# Minibinder design against a secreted Pezizales protein

A loop proline, flanked by a lysine and a glycine, is the most distinctive residue of this site on a secreted protein from the Pezizales fungi. Nearby strands and loops mix charged and hydrophobic side chains. Structures and outcomes alike are computational predictions, with no experimental confirmation.

Target, possibly a single domain: MKFLEIVSLLLLSATANAAVDGLCSVNGTSGVCISTANCASGGGKSTVGFCPNDPADIRCCTKTACGSGGNCRWTNECSGTSVSNQCPGPGGFKCCQPSSGGSIPTIPANKCKPHVVSNGYIILNQFPGKVHTVWCYANKPGDHGTGTALDLMVQDRNIIGQTIAEWTMNNHARLMVKYIIWGQKIWNVEVDKTPRAWSQWRAMEDRGSDTANHWDHTHISFLPA

Starting binder: MKYTYEEFMDQLRAVRDGKKPDPLGALLALYKYWLEHFTYDVVPSWQRDDIEVEIEFTYDAIQ

Predicted starting complex, target first:
């Protein structure tokens, strides 16, 4: 009993000509030939016509959202980081996070308000691999003392801090933003009212260092829940 | 108000510069005053925001 070979072979059992777990593609999107049932269980989408050497219930399964900004693909097709157990099909079909898509840091949840933690992860998941450390609660006066602020630590003076700040501003209502500080400038929802390019943000007093002037982190203060 | 913006900032700078005998106590008193008086409905918002940043900076500097 045998089969062949536009497809690679995995032999588990019985008969015929199947290349179950074979590579397929739907209009440039990588997939795996598996049963429609297994595809659905794995959160994927089955597309007819892209596994032509397989039985009718084996279709090209794709899953274009997984993990932290990833898509499912074969490990040898992933130029970023392959993450296990987030994709249907065999172990070689993994969640490929972007080439800049490293991990995201853990938000320290102790004494951090739940909505701040949740909305902080929305921001972190938008920028995988870009923020190396997050702070929330600190035993000091201010919004860090009430667990309603996040410091998203980035490489000093890196443009990504501005990018995160502007993206956060543009999503301020969903995220419950009170104000954002980057690079010695501030945007406050109540004061400034409308989003604008960071170059147009209100300037702050120079506090004499890159850390004090927020050149190595994006500070976000949140409204109460 | 007991302090103008500049007078309040000068108090925070004095704490940071080691000119108060009890720096943490002085800072916490200034923080309480800021909470109660430098509110968005009383002062320009840039003053309230700027003082909050200075309070945090001062706290970190005296640790």
């Amino acid at each position: 009993m045998k089969f062949l070979e536009i497809v690679s072979l995995l032999l588990l059992s019985a008969t015929a000509n199947a290349a179950v777990d074979g590579l397929c593609s739907v209009n440039g999107t990588s997939g795996v030939c598996i049963s429609t049932a297994n595809c659905a269980s794995g959160g994927g989408k089955s597309t007819v016509g892209f596994c032509p050497n397989d039985p009718a219930d084996i279709r090209c399964c794709t899953k274009t959202a997984c993990g932290s900004g990833g898509n499912c693909r074969w490990t040898n097709e992933c130029s970023g980081t392959s993450v296990s157990n987030q994709c249907p099909g065999p172990g070689g079909f993994k969640c490929c996070q972007p080439s800049s898509g490293g991990s995201i840091p853990t938000i320290p949840a102790n004494k951090c308000k739940p909505h701040v933690v949740s909305n902080g992860y929305i921001i972190l998941n938008q920028f995988p691999g870009k923020v190396h450390t997050v702070w929330c609660y600190a035993n000091k006066p201010g919004d860090h003392g009430t667990g309603t602020a996040l410091d998203l630590m980035v490489q000093d003076r890196n443009i990504i801090g501005q990018t995160i700040a502007e993206w956060t501003m543009n999503n301020h209502a969903r995220l419950m933003v009170k104000y954002i500080i980057w690079g010695q400038k501030i945007w406050n929802v109540e004061v400034d009212k409308t989003p604008r390019a960071w170059s147009q943000w209100r300037a702050m007093e120079d506090r004499g260092s890159d850390t004090a002037n927020h050149w190595d982190h994006t500070h976000i203060s949140f409204l109460p829940a | 108000m007991k302090y103008t913006y500049e007078e309040f900032m000068d108090q925070l700078r004095a704490v940071r510069d080691g000119k108060k005998p009890d720096p943490l106590g002085a800072l916490l008193a200034l923080y309480k005053y800021w909470l109660e008086h430098f509110t968005y409905d009383v002062v320009p918002s840039w003053q309230r925001d700027d003082i909050e940043v200075e309070i945090e900076f001062t706290y970190d500097a005296i640790q």

The binder has 63 residues in three helices, and every residue named here with a higher number belongs to the target. Each trial modifies the best design so far, called the reference, and is compared with it.

## 1. Ile55Phe

Ile55Phe ranks lower. Ile55, in the binder's third helix, rests against target Pro141, and with phenylalanine the complex cannot be modelled reliably. The larger, rigid ring may not fit beside the proline.

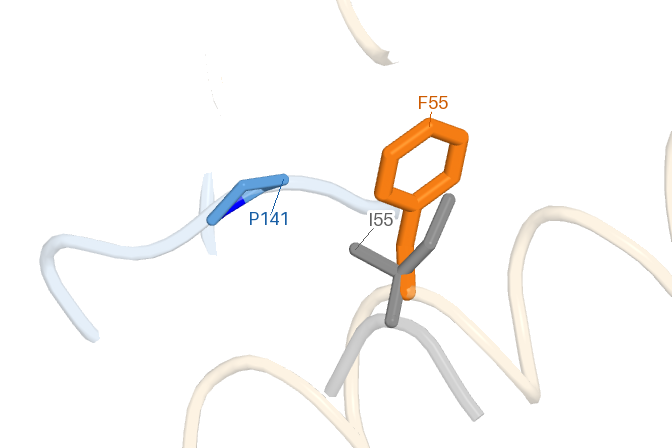
Ile55Phe beside Pro141, with the old side chain gray, the new one orange and target residues blue. These views use one predicted model apiece and draw its polar contacts as dashes; a bond that most other predictions lack is treated as absent in the text.

## 2. Glu52Asn

Glu52Asn leaves the ranking about level and is not kept. Glu52, in helix 3, holds a negative charge near target Asp143. Neutral asparagine hydrogen-bonds to that aspartate, touches Gly142 and retains a bond to Tyr179. The binder also shifts, trading contacts at Ile186, Asn188 and Val191 for others, which may offset the local benefit.

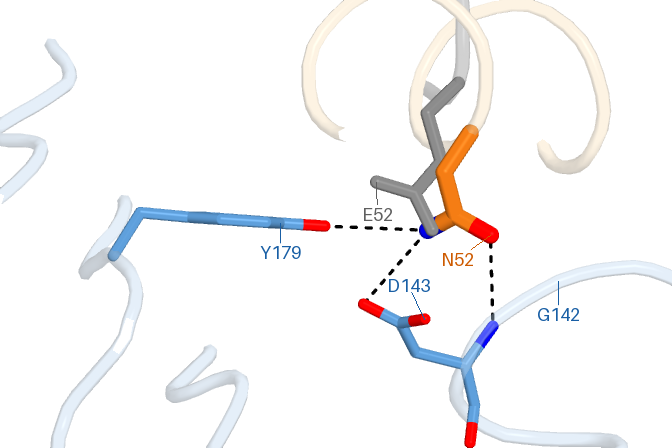
Glu52Asn with target Gly142, Asp143 and Tyr179.

## 3. Phe57Tyr

Phe57Tyr makes no clear difference to predicted affinity and is dropped. This helix 3 ring still meets target Ala212, and as tyrosine it also lies against Arg207 and hydrogen-bonds to its backbone. Elsewhere, contacts with Asn188 and Val191 disappear, so gains and losses may cancel.

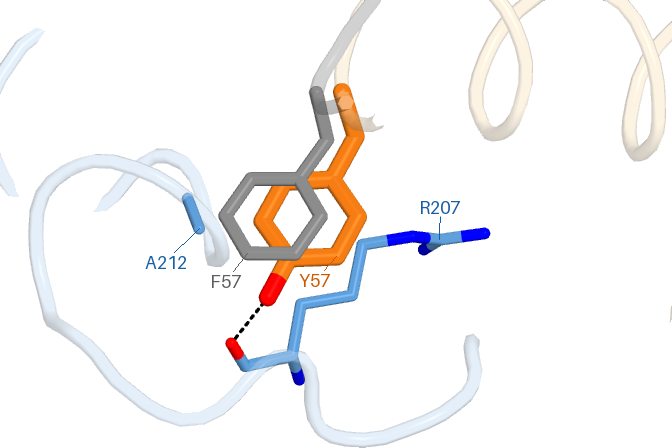
Phe57Tyr with target Arg207 and Ala212.

## 4. Asp50Lys/Glu56Arg/Asp60Glu

Asp50Lys/Glu56Arg/Asp60Glu is expected to reduce affinity sharply. In the reference, these helix 3 acids form salt bridges, Asp50 with target Arg207 and the others with Lys140. The variant has no dependable binding arrangement. Positive charges facing basic residues are a plausible cause, though no single change can be blamed.

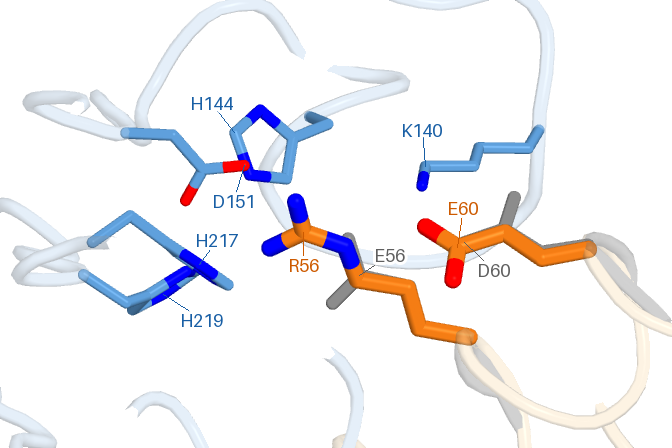
Glu56Arg and Asp60Glu laid onto the earlier pose, near target Lys140, His144 and Asp151.

## 5. Trp34Ser/Glu52Asn/Phe57Met

Trp34Ser/Glu52Asn/Phe57Met ranks far higher and becomes the reference. Position 34, in helix 2, has no consistent target contact before or after. Asn52 again hydrogen-bonds to Asp143, while flexible Met57 leaves Ala212 to settle among Met204, Arg207 and His214. The binder shifts, and Arg16 of helix 1 takes over from Arg13 in pairing with target Glu205. Asn52 alone was neutral, so the gain appears to need at least one of the other changes.

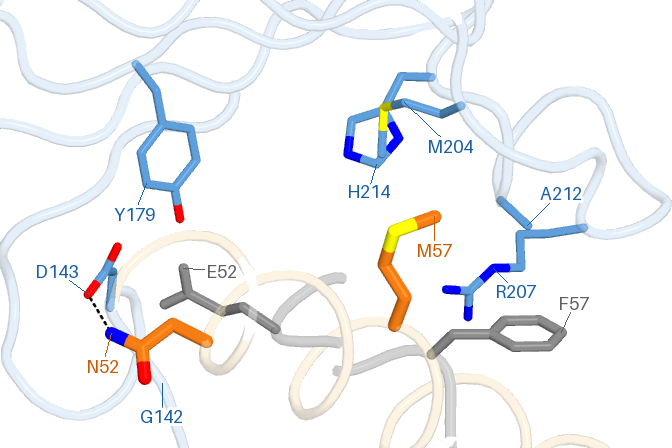
Glu52Asn and Phe57Met with target Asp143, Met204, Arg207 and His214.

## 6. Tyr31Asp

With Tyr31Asp, the design ranks much lower. Tyr31 reaches from helix 2 to cover target Pro141 and Gly142 and hydrogen-bond to the glycine backbone. Aspartate keeps only the proline contact, probably being too short and polar to replace the ring.

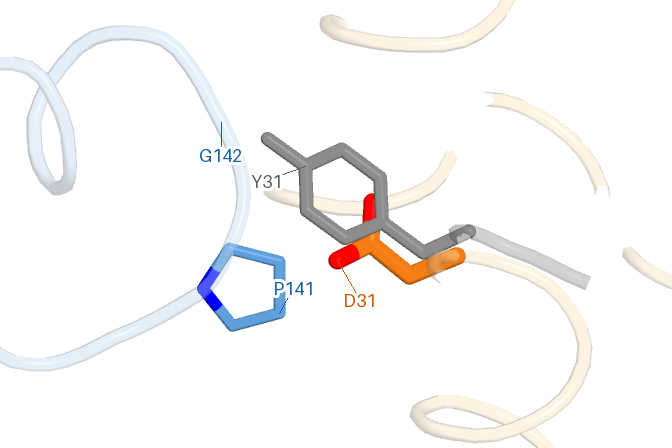
Tyr31Asp with target Pro141 and Gly142.

## 7. Asp49Asn

A large drop in affinity is expected from Asp49Asn. In the current reference, Asp49 of helix 3 forms a salt bridge with target Lys178 and a hydrogen bond with Asn188. Asparagine still lies against Lys178 and Tyr179 but loses both polar links. The side chains are nearly the same size, which points to a need for the carboxylate.

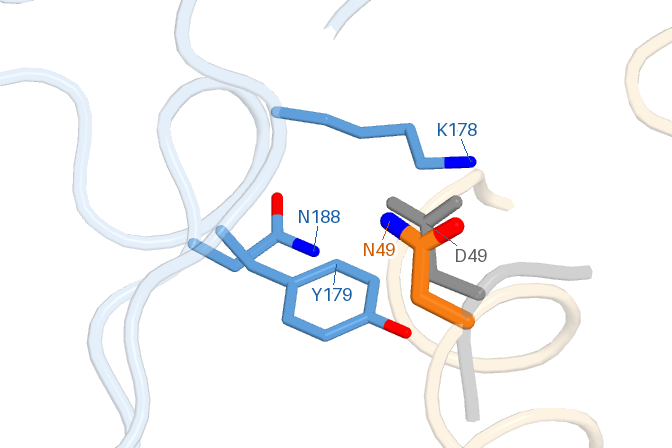
Asp49Asn with target Lys178, Tyr179 and Asn188.

## 8. Asp49Ala

Asp49Ala ranks far lower. Like asparagine, alanine touches target Lys178 and Tyr179 without the salt bridge or the bond to Asn188. Simply occupying this spot seems to be insufficient.

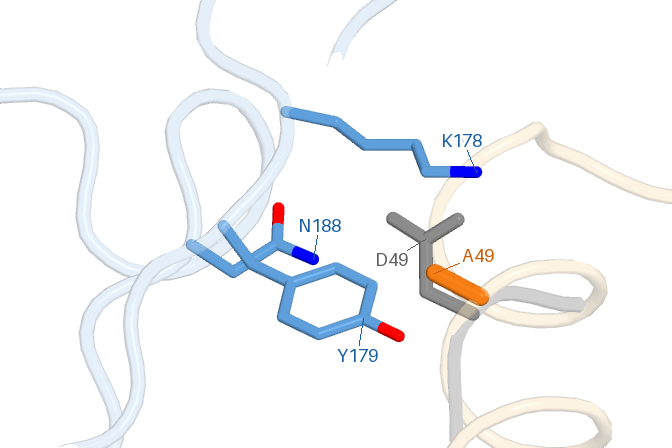
Asp49Ala with target Lys178, Tyr179 and Asn188.

## 9. Val43Ile

Val43Ile is expected to enhance affinity greatly and is carried forward. Neither residue makes lasting contact with the target from this loop before helix 3. Elsewhere, binder Asp50 gains a salt bridge with Arg202, and Thr58 a hydrogen bond with Arg207. The extra carbon might help position the helix, but local contacts do not explain the result.

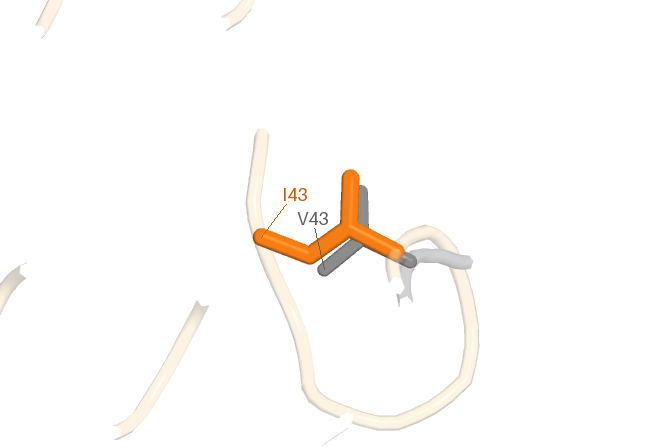
Val43Ile, with no target residue close enough to be drawn.

## 10. Asn52Glu

Asn52Glu, a return to the starting residue, ranks much lower. Asn52 touches target Gly142 and hydrogen-bonds to Asp143, whereas glutamate leaves the binder's placement uncertain. Repulsion from Asp143 is a likely reason. The same pair ranked level in trial 2, so the preference evidently depends on the surrounding design.

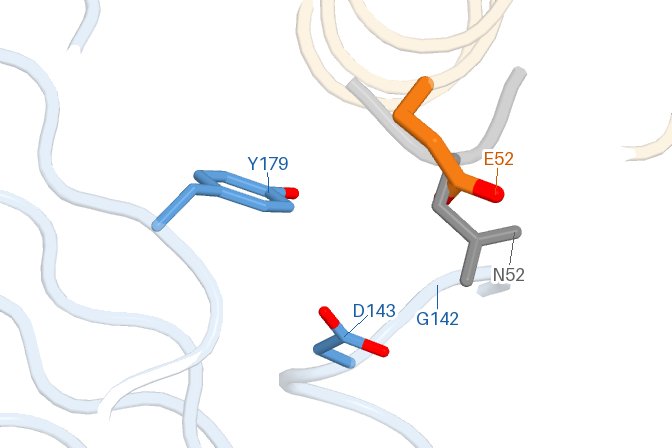
Asn52Glu with target Gly142, Asp143 and Tyr179.

## 11. Asp49Val/Met57Lys/Tyr59Arg

Asp49Val/Met57Lys/Tyr59Arg falls far down the ranking, and no credible complex emerges. Valine removes the acid that pairs with target Lys178. Lysine puts a positive charge where Met57 met Arg207, and arginine adds another where Tyr59 lay against Lys140 and Pro141. Trials 7 and 8 suggest that losing Asp49 could be enough.

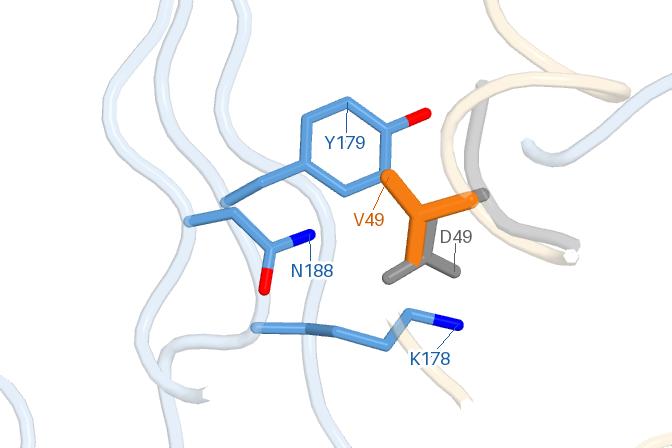
Asp49Val laid onto the earlier pose, with target Lys178, Tyr179 and Asn188.

## 12. Arg16Asn/Tyr31Asn/Ile55Leu

Arg16Asn/Tyr31Asn/Ile55Leu is expected to reduce affinity. Asn16 loses the salt bridge to target Glu205 and only grazes Arg207. Asn31 keeps Pro141 but lets go of Gly142, as aspartate did, while Leu55 preserves its proline contact. The first two changes look the likelier causes, but this trial cannot separate them.

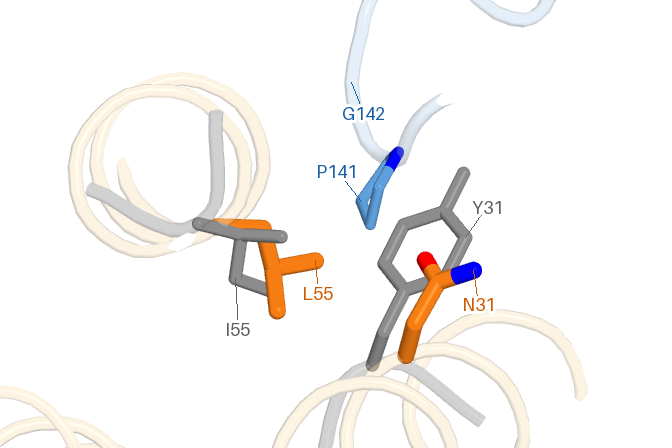
Tyr31Asn and Ile55Leu with target Pro141 and Gly142.

## 13. Arg16Lys/Ser45Thr/Glu54Thr

The Arg16Lys/Ser45Thr/Glu54Thr variant ranks far lower. Lysine, despite its charge, does not sustain the pairing with target Glu205. At the start of helix 3, Thr45 touches Glu190 and Val191 but lacks serine's hydrogen bonding to Glu190. Thr54 offers Arg207 a hydrogen bond in place of a salt bridge. Any of these losses could contribute.

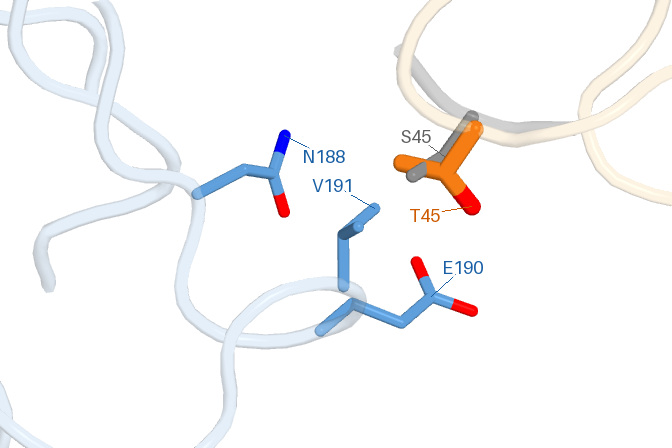
Ser45Thr with target Asn188, Glu190 and Val191, the old binder laid onto the new pose.

## 14. Arg16Val/Glu54Lys/Glu56Phe

Arg16Val/Glu54Lys/Glu56Phe is expected to reduce affinity severely, and the model cannot settle on a placement. Valine cannot pair with target Glu205, and lysine reverses the charge facing Arg207. Phenylalanine cannot reproduce the hydrogen bonds that Glu56 makes in the reference to the backbone of Asp143 and His144. The individual costs are unknown.

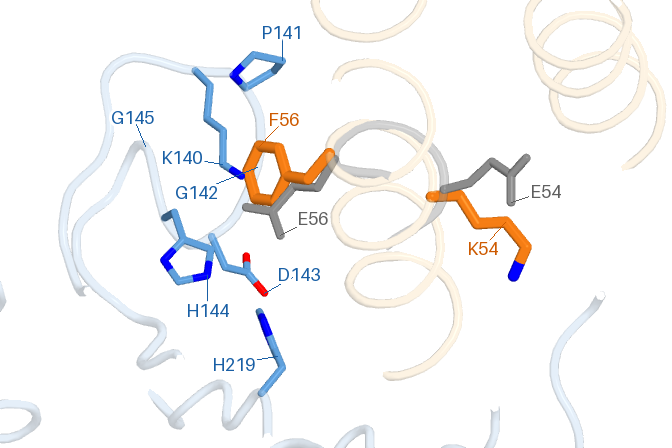
Glu56Phe and Glu54Lys laid onto the earlier pose, with target Lys140 through Gly145 and His219.

## 15. Asp49Glu/Glu54Tyr/Glu56Ala

Asp49Glu/Glu54Tyr/Glu56Ala ranks far below the reference and yields no trustworthy complex. Glu49 keeps the charge that faced target Lys178 but is longer. Tyr54 removes the acid paired with Arg207, and Ala56 has no polar group for the backbone of Asp143 and His144. Helix 3 may have lost too many anchors at once.

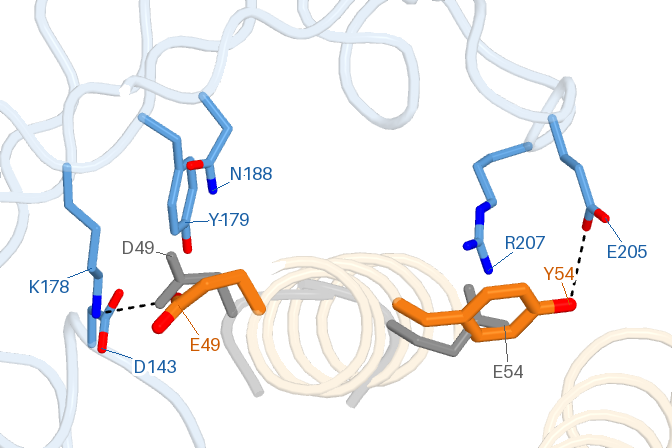
Asp49Glu and Glu54Tyr with target Lys178, Asn188, Glu205 and Arg207.

## 16. Arg16Asn

On its own, Arg16Asn ranks much lower. Asparagine hydrogen-bonds to target Arg207, but the salt bridge to Glu205 is gone, as is binder Asp50's link to Arg202. Since lysine also missed Glu205, arginine's reach and broad charged tip probably both matter. The contacts do not explain why trial 12, which included this change, fell less.

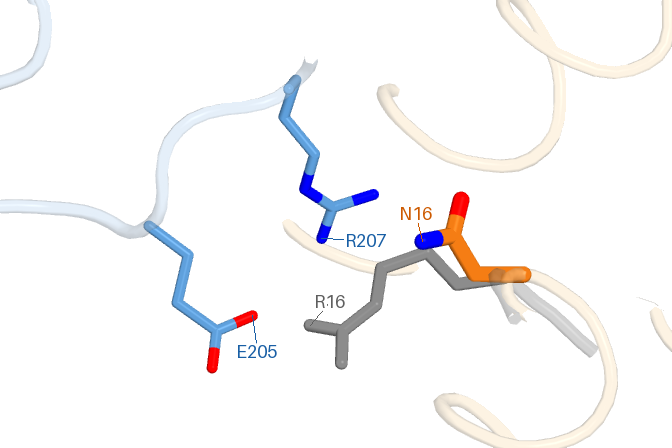
Arg16Asn with target Glu205 and Arg207.

## 17. Tyr31His/Asp49Tyr/Ile55Thr

Much weaker binding is predicted for Tyr31His/Asp49Tyr/Ile55Thr, whose position on the target is unresolved. Histidine shortens the side chain covering Pro141 and Gly142, and threonine makes another Pro141 partner smaller and more polar. Tyr49 puts a bulky neutral ring where the acid met Lys178. Any of the three could be responsible.

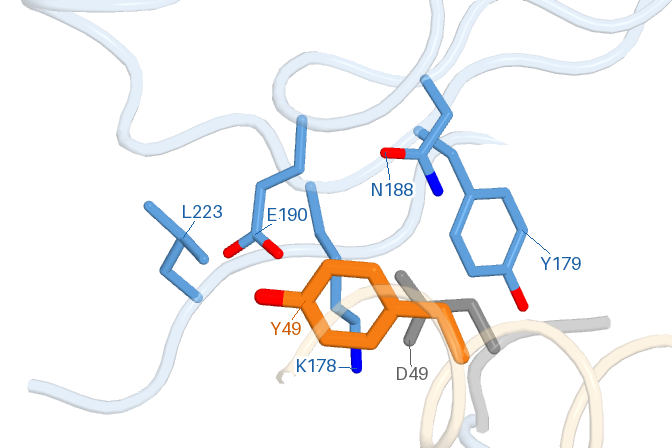
Asp49Tyr with target Lys178, Tyr179, Asn188 and Glu190.

## 18. Trp46Ser/Asp49Glu/Val53Ile

Trp46Ser/Asp49Glu/Val53Ile, all in helix 3, ranks far lower. Trp46 spreads across target Glu190, Val191 and Arg202, while serine keeps only Val191 and a backbone bond to Glu190. Glu49 retains the Lys178 salt bridge but misses Asn188, and Ile53 meets Tyr179 and Ile181 as valine did. The lost ring and the longer acid are both plausible causes.

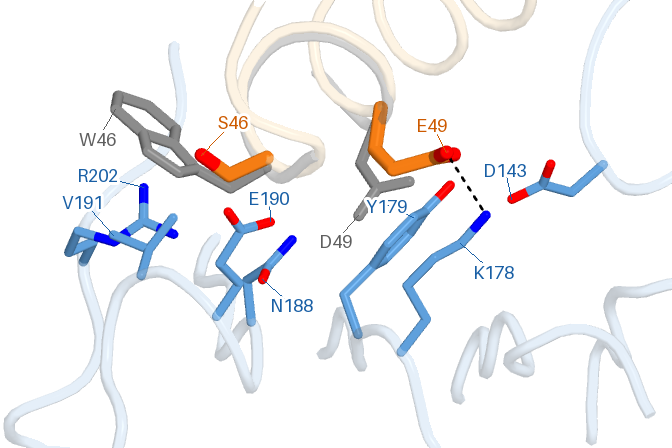
Asp49Glu and Trp46Ser with target Lys178, Asn188, Glu190, Val191 and Arg202.

## The final design

The best design is the reference from trial 9, carrying Trp34Ser/Val43Ile/Glu52Asn/Phe57Met. It ranks far higher than the start, and its interface is predicted with confidence.

Final binder: MKYTYEEFMDQLRAVRDGKKPDPLGALLALYKYSLEHFTYDVIPSWQRDDINVEIEMTYDAIQ

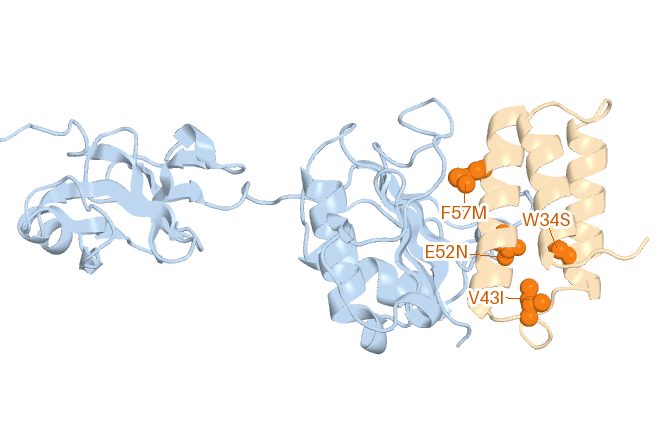
The final complex, with the target pale blue, the binder pale orange and the changed side chains as orange spheres.

## What this target wants

The predictions favor a binder that lays helix 3 along the site, supported by the other helices. Single changes give the clearest evidence for Asp49 at target Lys178 and Asn188, Arg16 at Glu205, Tyr31 over Pro141 and Gly142, and Ile55 against Pro141. In the final arrangement they also favor neutral Asn52 beside Asp143, and Ile43 in the loop despite its lack of direct contact.

Evidence for other binder positions comes from combined changes or modelled contacts. It points to acids at 50, 54 and 60 for target Arg202, Arg207 and Lys140, with Glu56 bonding to the loop backbone and Ser45 to Glu190. Hydrophobic surface comes from Trp46 at Val191, Val53 at Tyr179 and Ile181, Met57 at Met204 and His214, and Tyr59 at Pro141.

The predictions disfavor neutralizing Asp49, shortening Arg16 or Tyr31, putting a bulky ring at 55 and restoring glutamate at 52. More tentatively, they argue against positive charges on helix 3 that face the target's lysines and arginines.